# How an antibody Fv reads the helices of a DUF2007 domain

## The starting design and how it sits

The target was a DUF2007 domain-containing protein from Rhodospirillales, and the sequence used may be one domain of it. The binder was an antibody Fv, made of a heavy (VH) and a light (VL) variable domain. Structures and outcomes alike were computed from model-generated interfaces, not measured.

Target sequence: MKELLRSNDVILINWLQVLLKNDGIDTVVFDEYTSVMEGSLGAIQRHIMVSSNQYLNAWKLIKEAGKADQLD

Starting design, VH and VL: VH: DVQLVESGGGLVQPGGSRKLSCAASGFTFKFSEMHWVRQAPEMGLEWVAYISASGSEKYYGDTVKGRFTISRDNPKNTLFLQMTSLRSEDTAMYYCARTSINPADSGLAMDYWGQGTSVTVSS VL: NIMLTQSPSSLAVSAGERVTMSCKSTQSLLLSFNGKNDLAWYQQKPGQSPKLLIYWASTRASGVPDRFTGSGSGTDFTLTINSVQPEDLAVYYCHQVYSYWTFGGGTKLEIK

Residues are numbered sequentially along each chain, not by an antibody scheme. The Fv lay mainly across target helices. On the VH side, E33 formed a salt bridge with target K63 and a hydrogen bond with target W59, while Y50, S52 and E57 also met W59. E57 paired with target K2, Y59 covered target L56, and P103 and L108 in CDR-H3 lay along the stretch from K60 to G66. On the VL side, F33 sat among target L19, L61, E64 and A65, S32 bonded to target N22 and D23, and V97, Y100 and W101 met the region around target L56 and K60.

## CDR-H3 and the light-chain loops along the K60–E64 helix

Trial 1 paired P to D at VH position 103 with Y to L at VL position 100. The predicted grip of this variant on the target loosened greatly, and the running best stayed as it was. D103 only brushed the residues from K63 to G66, while L100 kept its backbone hydrogen bond to target K60 but no longer covered L56. An added negative charge beside target E64 may have hurt.

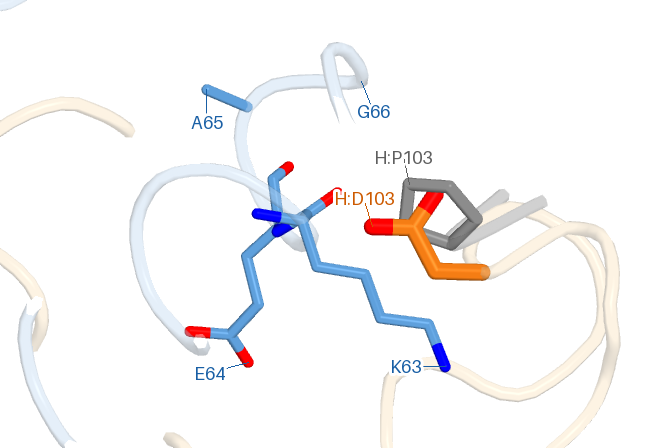
Close-up of P to D at VH position 103 near target K63, E64, A65 and G66, with the old side chain gray, the new one orange and the target's residues blue. In every panel, a dashed line is a polar contact in that particular model; the text goes by what most predictions agree on, which may be fewer bonds.

Trial 2 combined F to E at VL position 33 with S to R at VL position 99. Under these edits, predicted affinity for the target went down sharply; the running best was kept. The model gave no pose it could trust, so new contacts cannot be read. F33 had rested among L19, L61 and A65, and a charged side chain probably suits that largely nonpolar setting poorly.

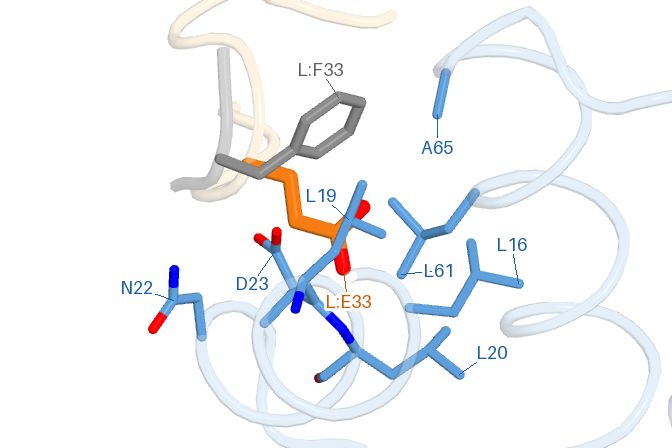
F to E at VL position 33, laid onto the earlier design's pose, near target L16, L19, L20, N22, D23, L61 and A65.

Trial 3 made four edits: E to D at VH position 33, and L to I, S to H and F to L at VL positions 31, 32 and 33. With them applied, binding to the target was presumably reduced, and the running best carried on. D33 kept the salt bridge with target K63 but lost the hydrogen bond to W59. H32 lay against N22 and D23 without its earlier side-chain bond to the N22 backbone. L33 still reached L19 and A65 but not L61 or E64, perhaps because leucine lacks the breadth of a phenyl ring.

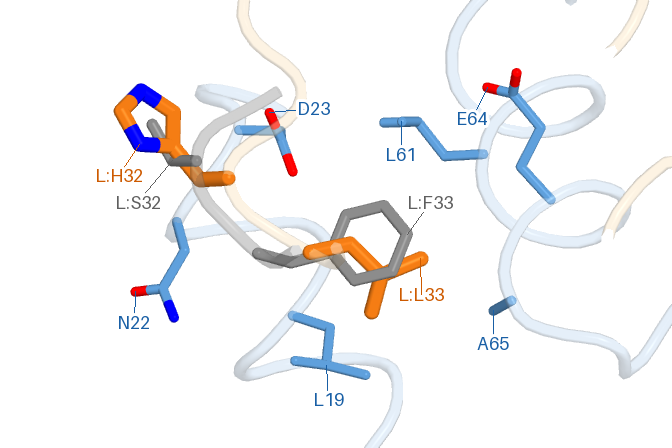
F to L at VL position 33 and S to H at VL position 32, near target L19, N22, D23, L61, E64 and A65.

Trial 4 joined S to N at VH position 56 with L to Y at VH position 108. The short version: likely much worse binding, with no change to the running best. Before the edit, L108 lay across target K60, K63 and E64, while S56 made only slight contact. No reliable pose emerged for the variant. The bulkier tyrosine may not have fitted where leucine had been.

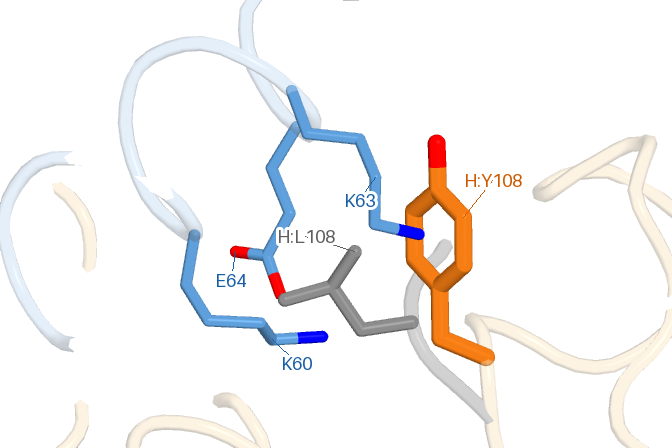
L to Y at VH position 108, near target K60, K63 and E64.

## CDR-L1 at N22–D23 and the heavy-chain loops

Trial 5 changed Y to F at VH position 59, T to R at VH position 99, S to R at VL position 32 and S to M at VL position 99. The variant showed strongly reduced predicted binding to the target, so the running best held. Its pose could not be trusted, and the four edits cannot be separated. One plausible contributor is R99, which would bring positive charge toward target K63.

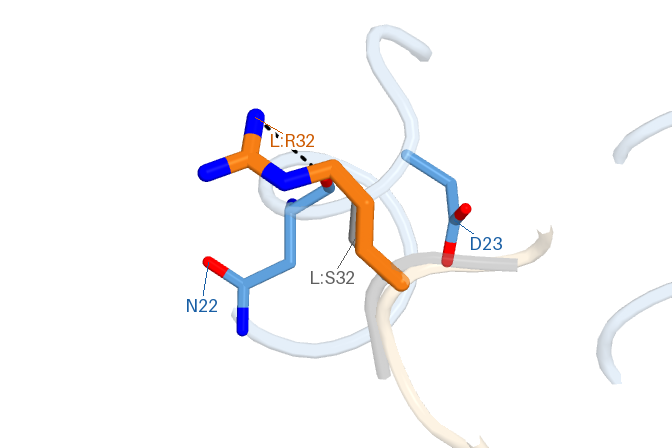
S to R at VL position 32, near target N22 and D23.

Trial 6 placed E to P at VH position 33 alongside I to W at VH position 101. The modelled grip of this variant on the target loosened greatly, and the running best was retained. The interface was again too uncertain to interpret. Proline carries no charge, so it could not replace the salt bridge between E33 and target K63, which may explain part of the loss.

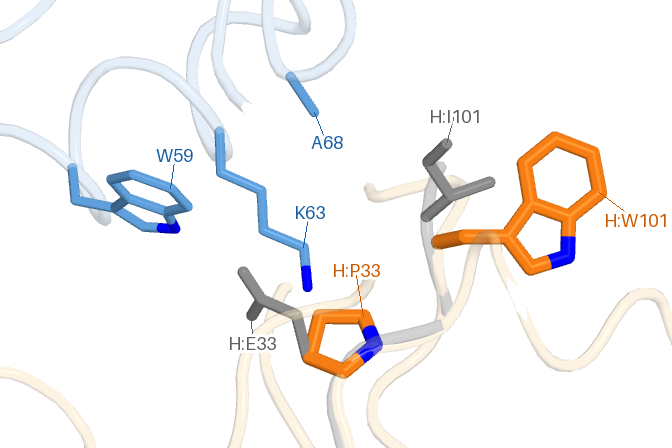
I to W at VH position 101 and E to P at VH position 33, laid onto the earlier design's pose, near target W59, K63 and A68.

Trial 7 tested D to E at VL position 38 with Y to G at VL position 100. Under these edits, predicted affinity for the target went down, and the running best did not change. E38 rested against target E64 but, like D38, set negative charge beside negative charge. G100 kept the backbone hydrogen bond to K60 and lost the cover over L56, as expected of a residue with no side chain. A new backbone bond from VH S100 to K63 evidently did not make up the difference.

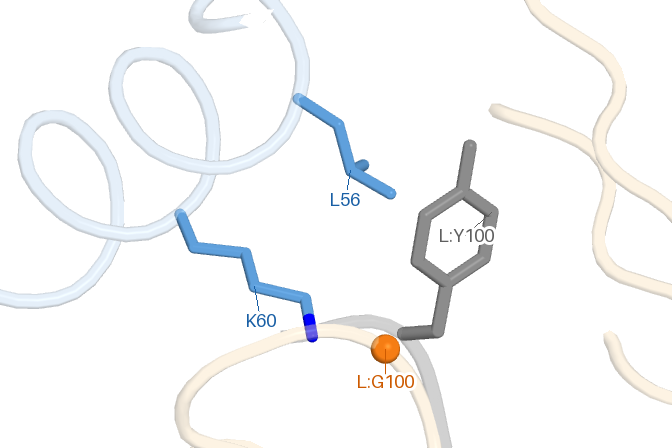
Y to G at VL position 100, near target L56 and K60.

Trial 8 brought together S to T, A to G and G to K at VH positions 52, 53 and 107, and S to N at VL position 32. With them applied, binding to the target was presumably enhanced, and this variant became the running best. N32 kept both hydrogen bonds, to the N22 backbone and to D23, and also rested against N22; its larger side chain may have helped. T52 still lay against target W59, while positions 53 and 107 had no steady contact before or after. VH P103 lost its hold on E64 and G66, while VH S106 gained one on E64. The credit cannot be divided among the four edits.

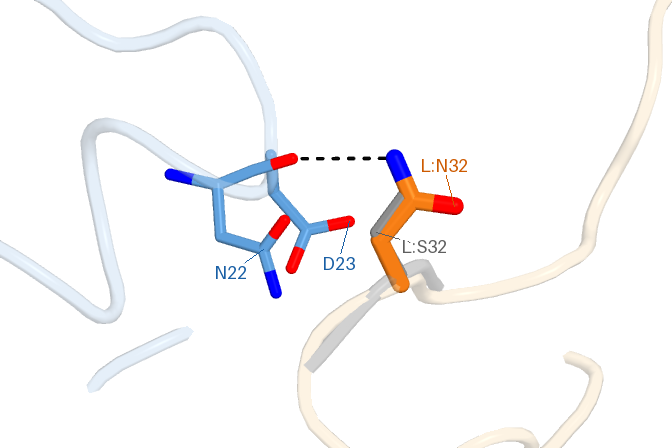
S to N at VL position 32, near target N22 and D23.

## CDR-H2 at W59 and the neighboring loops

Trial 9, built on that new running best, changed Y to L, S to A and L to V at VH positions 50, 100 and 108, and N to L at VL position 32. The short version: likely much worse binding, and the running best stood. No dependable pose was found. Leucine at VL position 32 cannot form the side-chain hydrogen bond that N32 made to the N22 backbone, one possible cause among several.

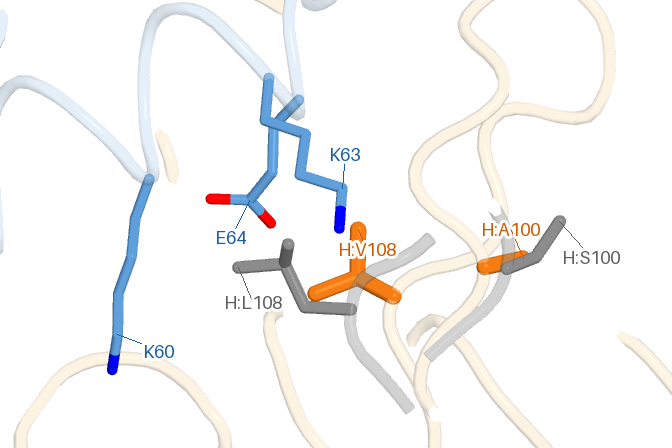
L to V at VH position 108 and S to A at VH position 100, laid onto the earlier design's pose, near target K60, K63 and E64.

Trial 10 combined S to T at VH position 56 with F to N at VL position 33. The variant showed strongly reduced predicted binding to the target, leaving the running best in place. Yet it gained hydrogen bonds: T56 to target D72, and the N33 side chain to N22, D23 and the L19 backbone. N33 gave up contact with L61, E64 and A65. The new polar contacts probably did not repay the lost aromatic surface.

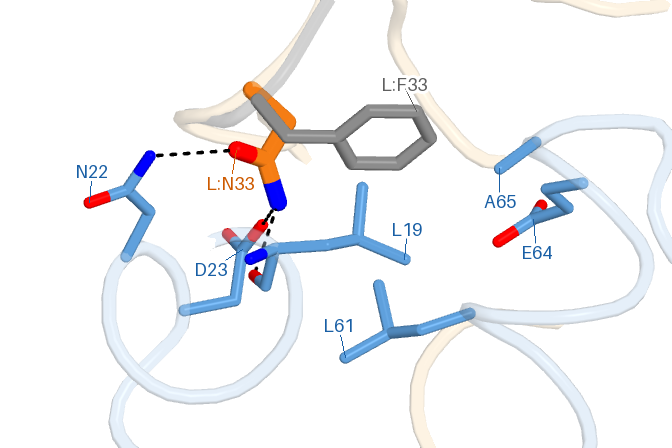
F to N at VL position 33, near target L19, N22, D23, L61, E64 and A65.

Trial 11 made S to D at VH position 100, S to T at VH position 106, N to S at VL position 32 and V to R at VL position 97. The computed grip of this variant on the target loosened greatly, and the running best was unaltered. The model could not place the interface with confidence. R97 would add positive charge near target K60, which may have contributed.

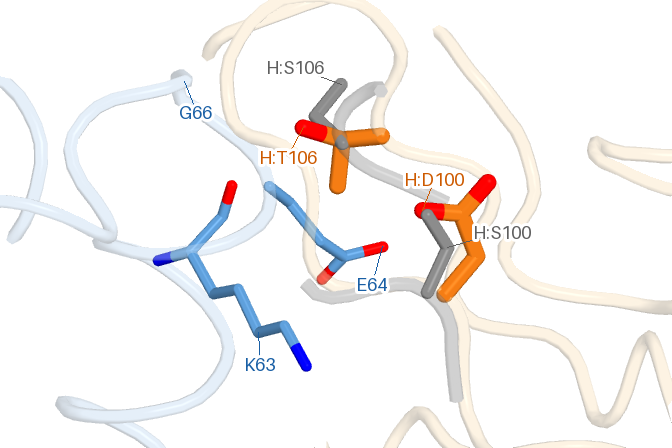
S to T at VH position 106 and S to D at VH position 100, laid onto the earlier design's pose, near target K63, E64 and G66.

Trial 12 paired T to V at VH position 52 with T to E at VH position 99. Under these edits, predicted affinity for the target went up, and the variant was carried forward as the running best. The contacts hardly explain it: V52 lay against W59 as T52 had, and E99 touched K63 only lightly, as T99 had. Negative charge near the lysine may have helped, but the two edits were not separated.

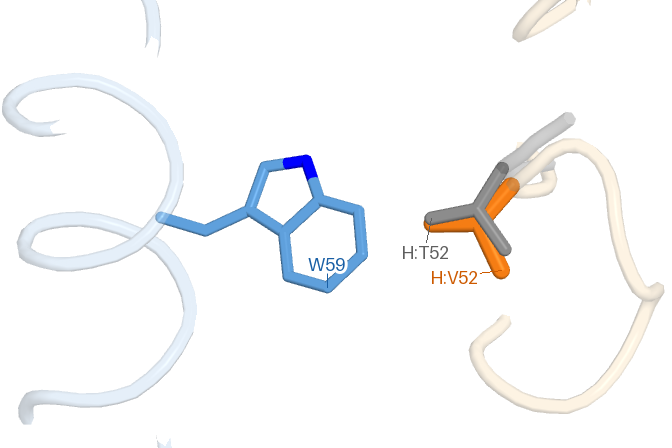
T to V at VH position 52, near target W59.

## VL position 33 and its surroundings

Trial 13 joined F to D at VL position 33 with Y to W at VL position 98. With both applied, binding to the target was presumably much reduced, and the running best remained. W98 gained contact with target N57 and L61 and a backbone hydrogen bond to K60, and VH E99 formed a salt bridge with K63. D33, however, kept only L19 from the old packing and put its charge close to target D23, a likely source of repulsion.

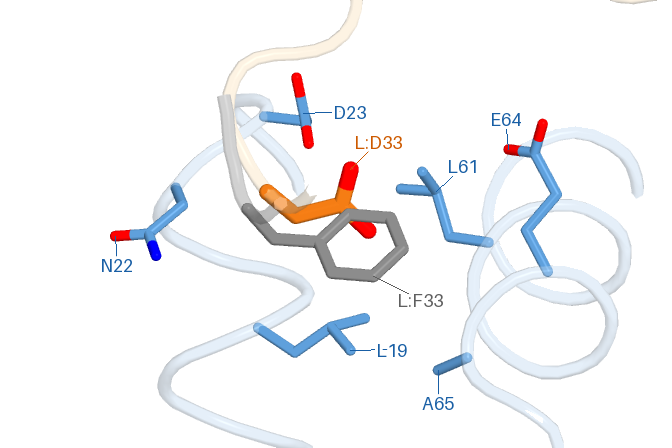
F to D at VL position 33, near target L19, N22, D23, L61, E64 and A65.

Trial 14 changed Y to L and E to R at VH positions 59 and 99, and L to K and F to A at VL positions 30 and 33. The short version: likely much worse binding, with the running best kept. No trustworthy pose was available. Alanine is far smaller than phenylalanine and could not fill the same space, though three other edits were also in play.

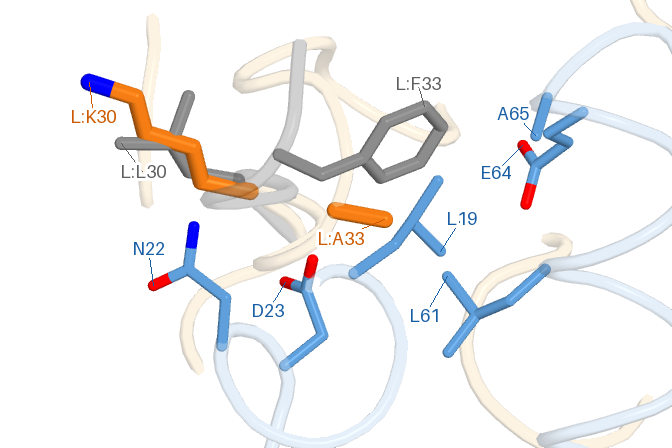
F to A at VL position 33 and L to K at VL position 30, laid onto the earlier design's pose, near target L19, N22, D23, L61, E64 and A65.

Trial 15 put N to F at VL position 32 beside F to P at VL position 33. The variant showed strongly reduced predicted binding to the target, and the running best was not replaced. The pose was unreliable. Moving the ring one position along did not preserve the arrangement, perhaps because F32 lacks the polar group that N32 offered N22.

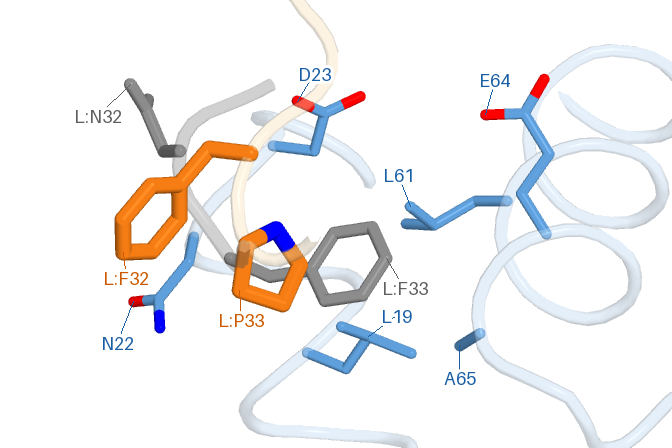
F to P at VL position 33 and N to F at VL position 32, near target L19, N22, D23, L61, E64 and A65.

## The heavy-chain side at W59 and E64

Trial 16 tested Y to L at VH position 50 with S to V at VH position 106. The expected grip of this variant on the target loosened, and the running best stayed put. V106 still rested against E64, but L50 lost the light contact Y50 had with L56 and W59, possibly because it is smaller. VH E33 shifted its packing from K63 to W59, and VH E99 gained a salt bridge with K63, without a net predicted benefit.

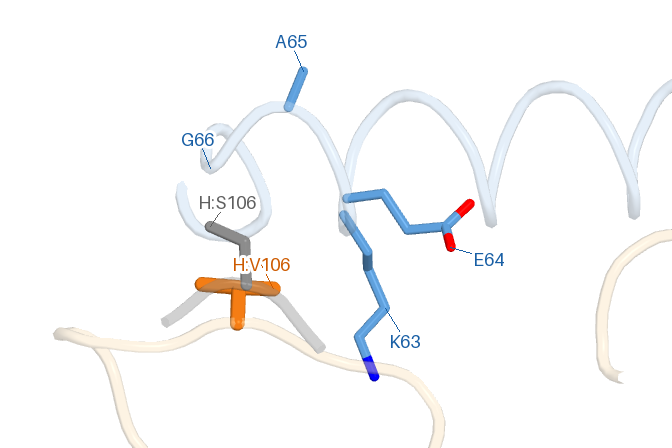
S to V at VH position 106, near target K63, E64, A65 and G66.

Trial 17 combined V to N at VH position 52, L to F at VH position 108, N to S at VL position 32 and S to N at VL position 99. Under these edits, predicted affinity for the target went down sharply, and the running best was unchanged. The modelled pose was too doubtful to read. Phenylalanine is bulkier than the leucine that had lain along K60, K63 and E64, which may be part of the reason.

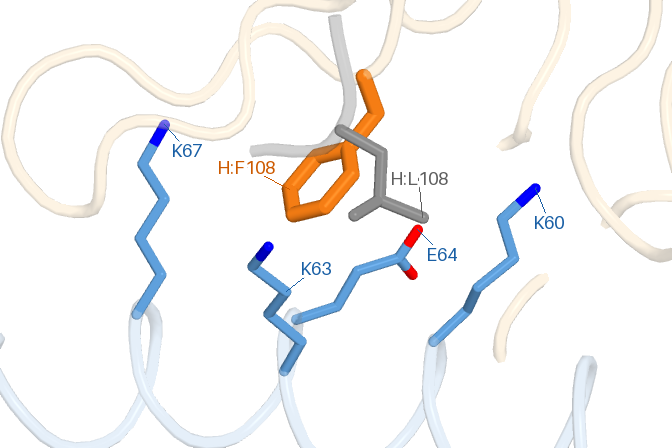
L to F at VH position 108, near target K60, K63, E64 and K67.

## The best design overall

The best design was the variant from trial 12, predicted to bind far better than the starting design. It carries S to V, A to G, T to E and G to K at VH positions 52, 53, 99 and 107, and S to N at VL position 32. The model was confident in its interface.

Best design, VH and VL: VH: DVQLVESGGGLVQPGGSRKLSCAASGFTFKFSEMHWVRQAPEMGLEWVAYIVGSGSEKYYGDTVKGRFTISRDNPKNTLFLQMTSLRSEDTAMYYCARESINPADSKLAMDYWGQGTSVTVSS VL: NIMLTQSPSSLAVSAGERVTMSCKSTQSLLLNFNGKNDLAWYQQKPGQSPKLLIYWASTRASGVPDRFTGSGSGTDFTLTINSVQPEDLAVYYCHQVYSYWTFGGGTKLEIK

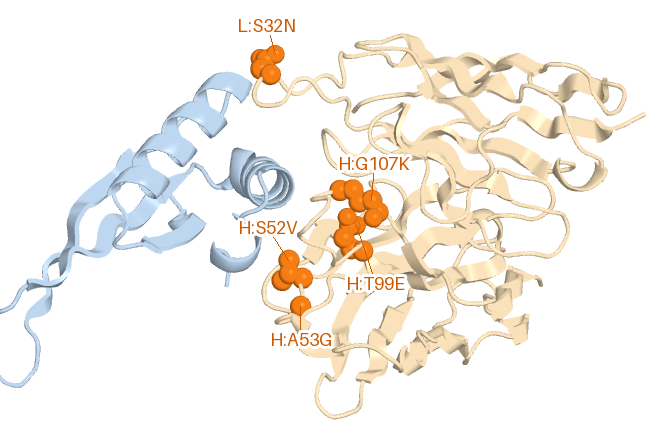
The whole final complex, with the target pale blue, the binder pale orange and the side chains that differ from the start shown as orange spheres.

## What this target wants from a binder

Every trial changed more than one residue, so these lessons are what the predictions favor, not isolated effects. The clearest concerns VL position 33, where phenylalanine sits among target L19, L61, E64 and A65. Glutamate, leucine, asparagine, aspartate, alanine and proline all appeared in weaker variants; a broad aromatic side chain is favored, and acids are best avoided.

Beside it, VL position 32 favors a compact polar side chain that can bond to N22, with asparagine in the best design. At VL position 100, tyrosine covers L56, and both leucine and glycine gave up that cover.

On the VH side, position 33 favors glutamate facing K63, and position 108 favors leucine along K60, K63 and E64, since valine, phenylalanine and tyrosine all came with large predicted losses. Position 52 tolerates small side chains against W59, with valine in the best design. Near K63, glutamate at position 99 accompanied a gain, while arginine there appeared only in much weaker variants. Tyrosine is the safer choice at positions 50 and 59. New hydrogen bonds or salt bridges elsewhere did not rescue variants that gave up these contacts.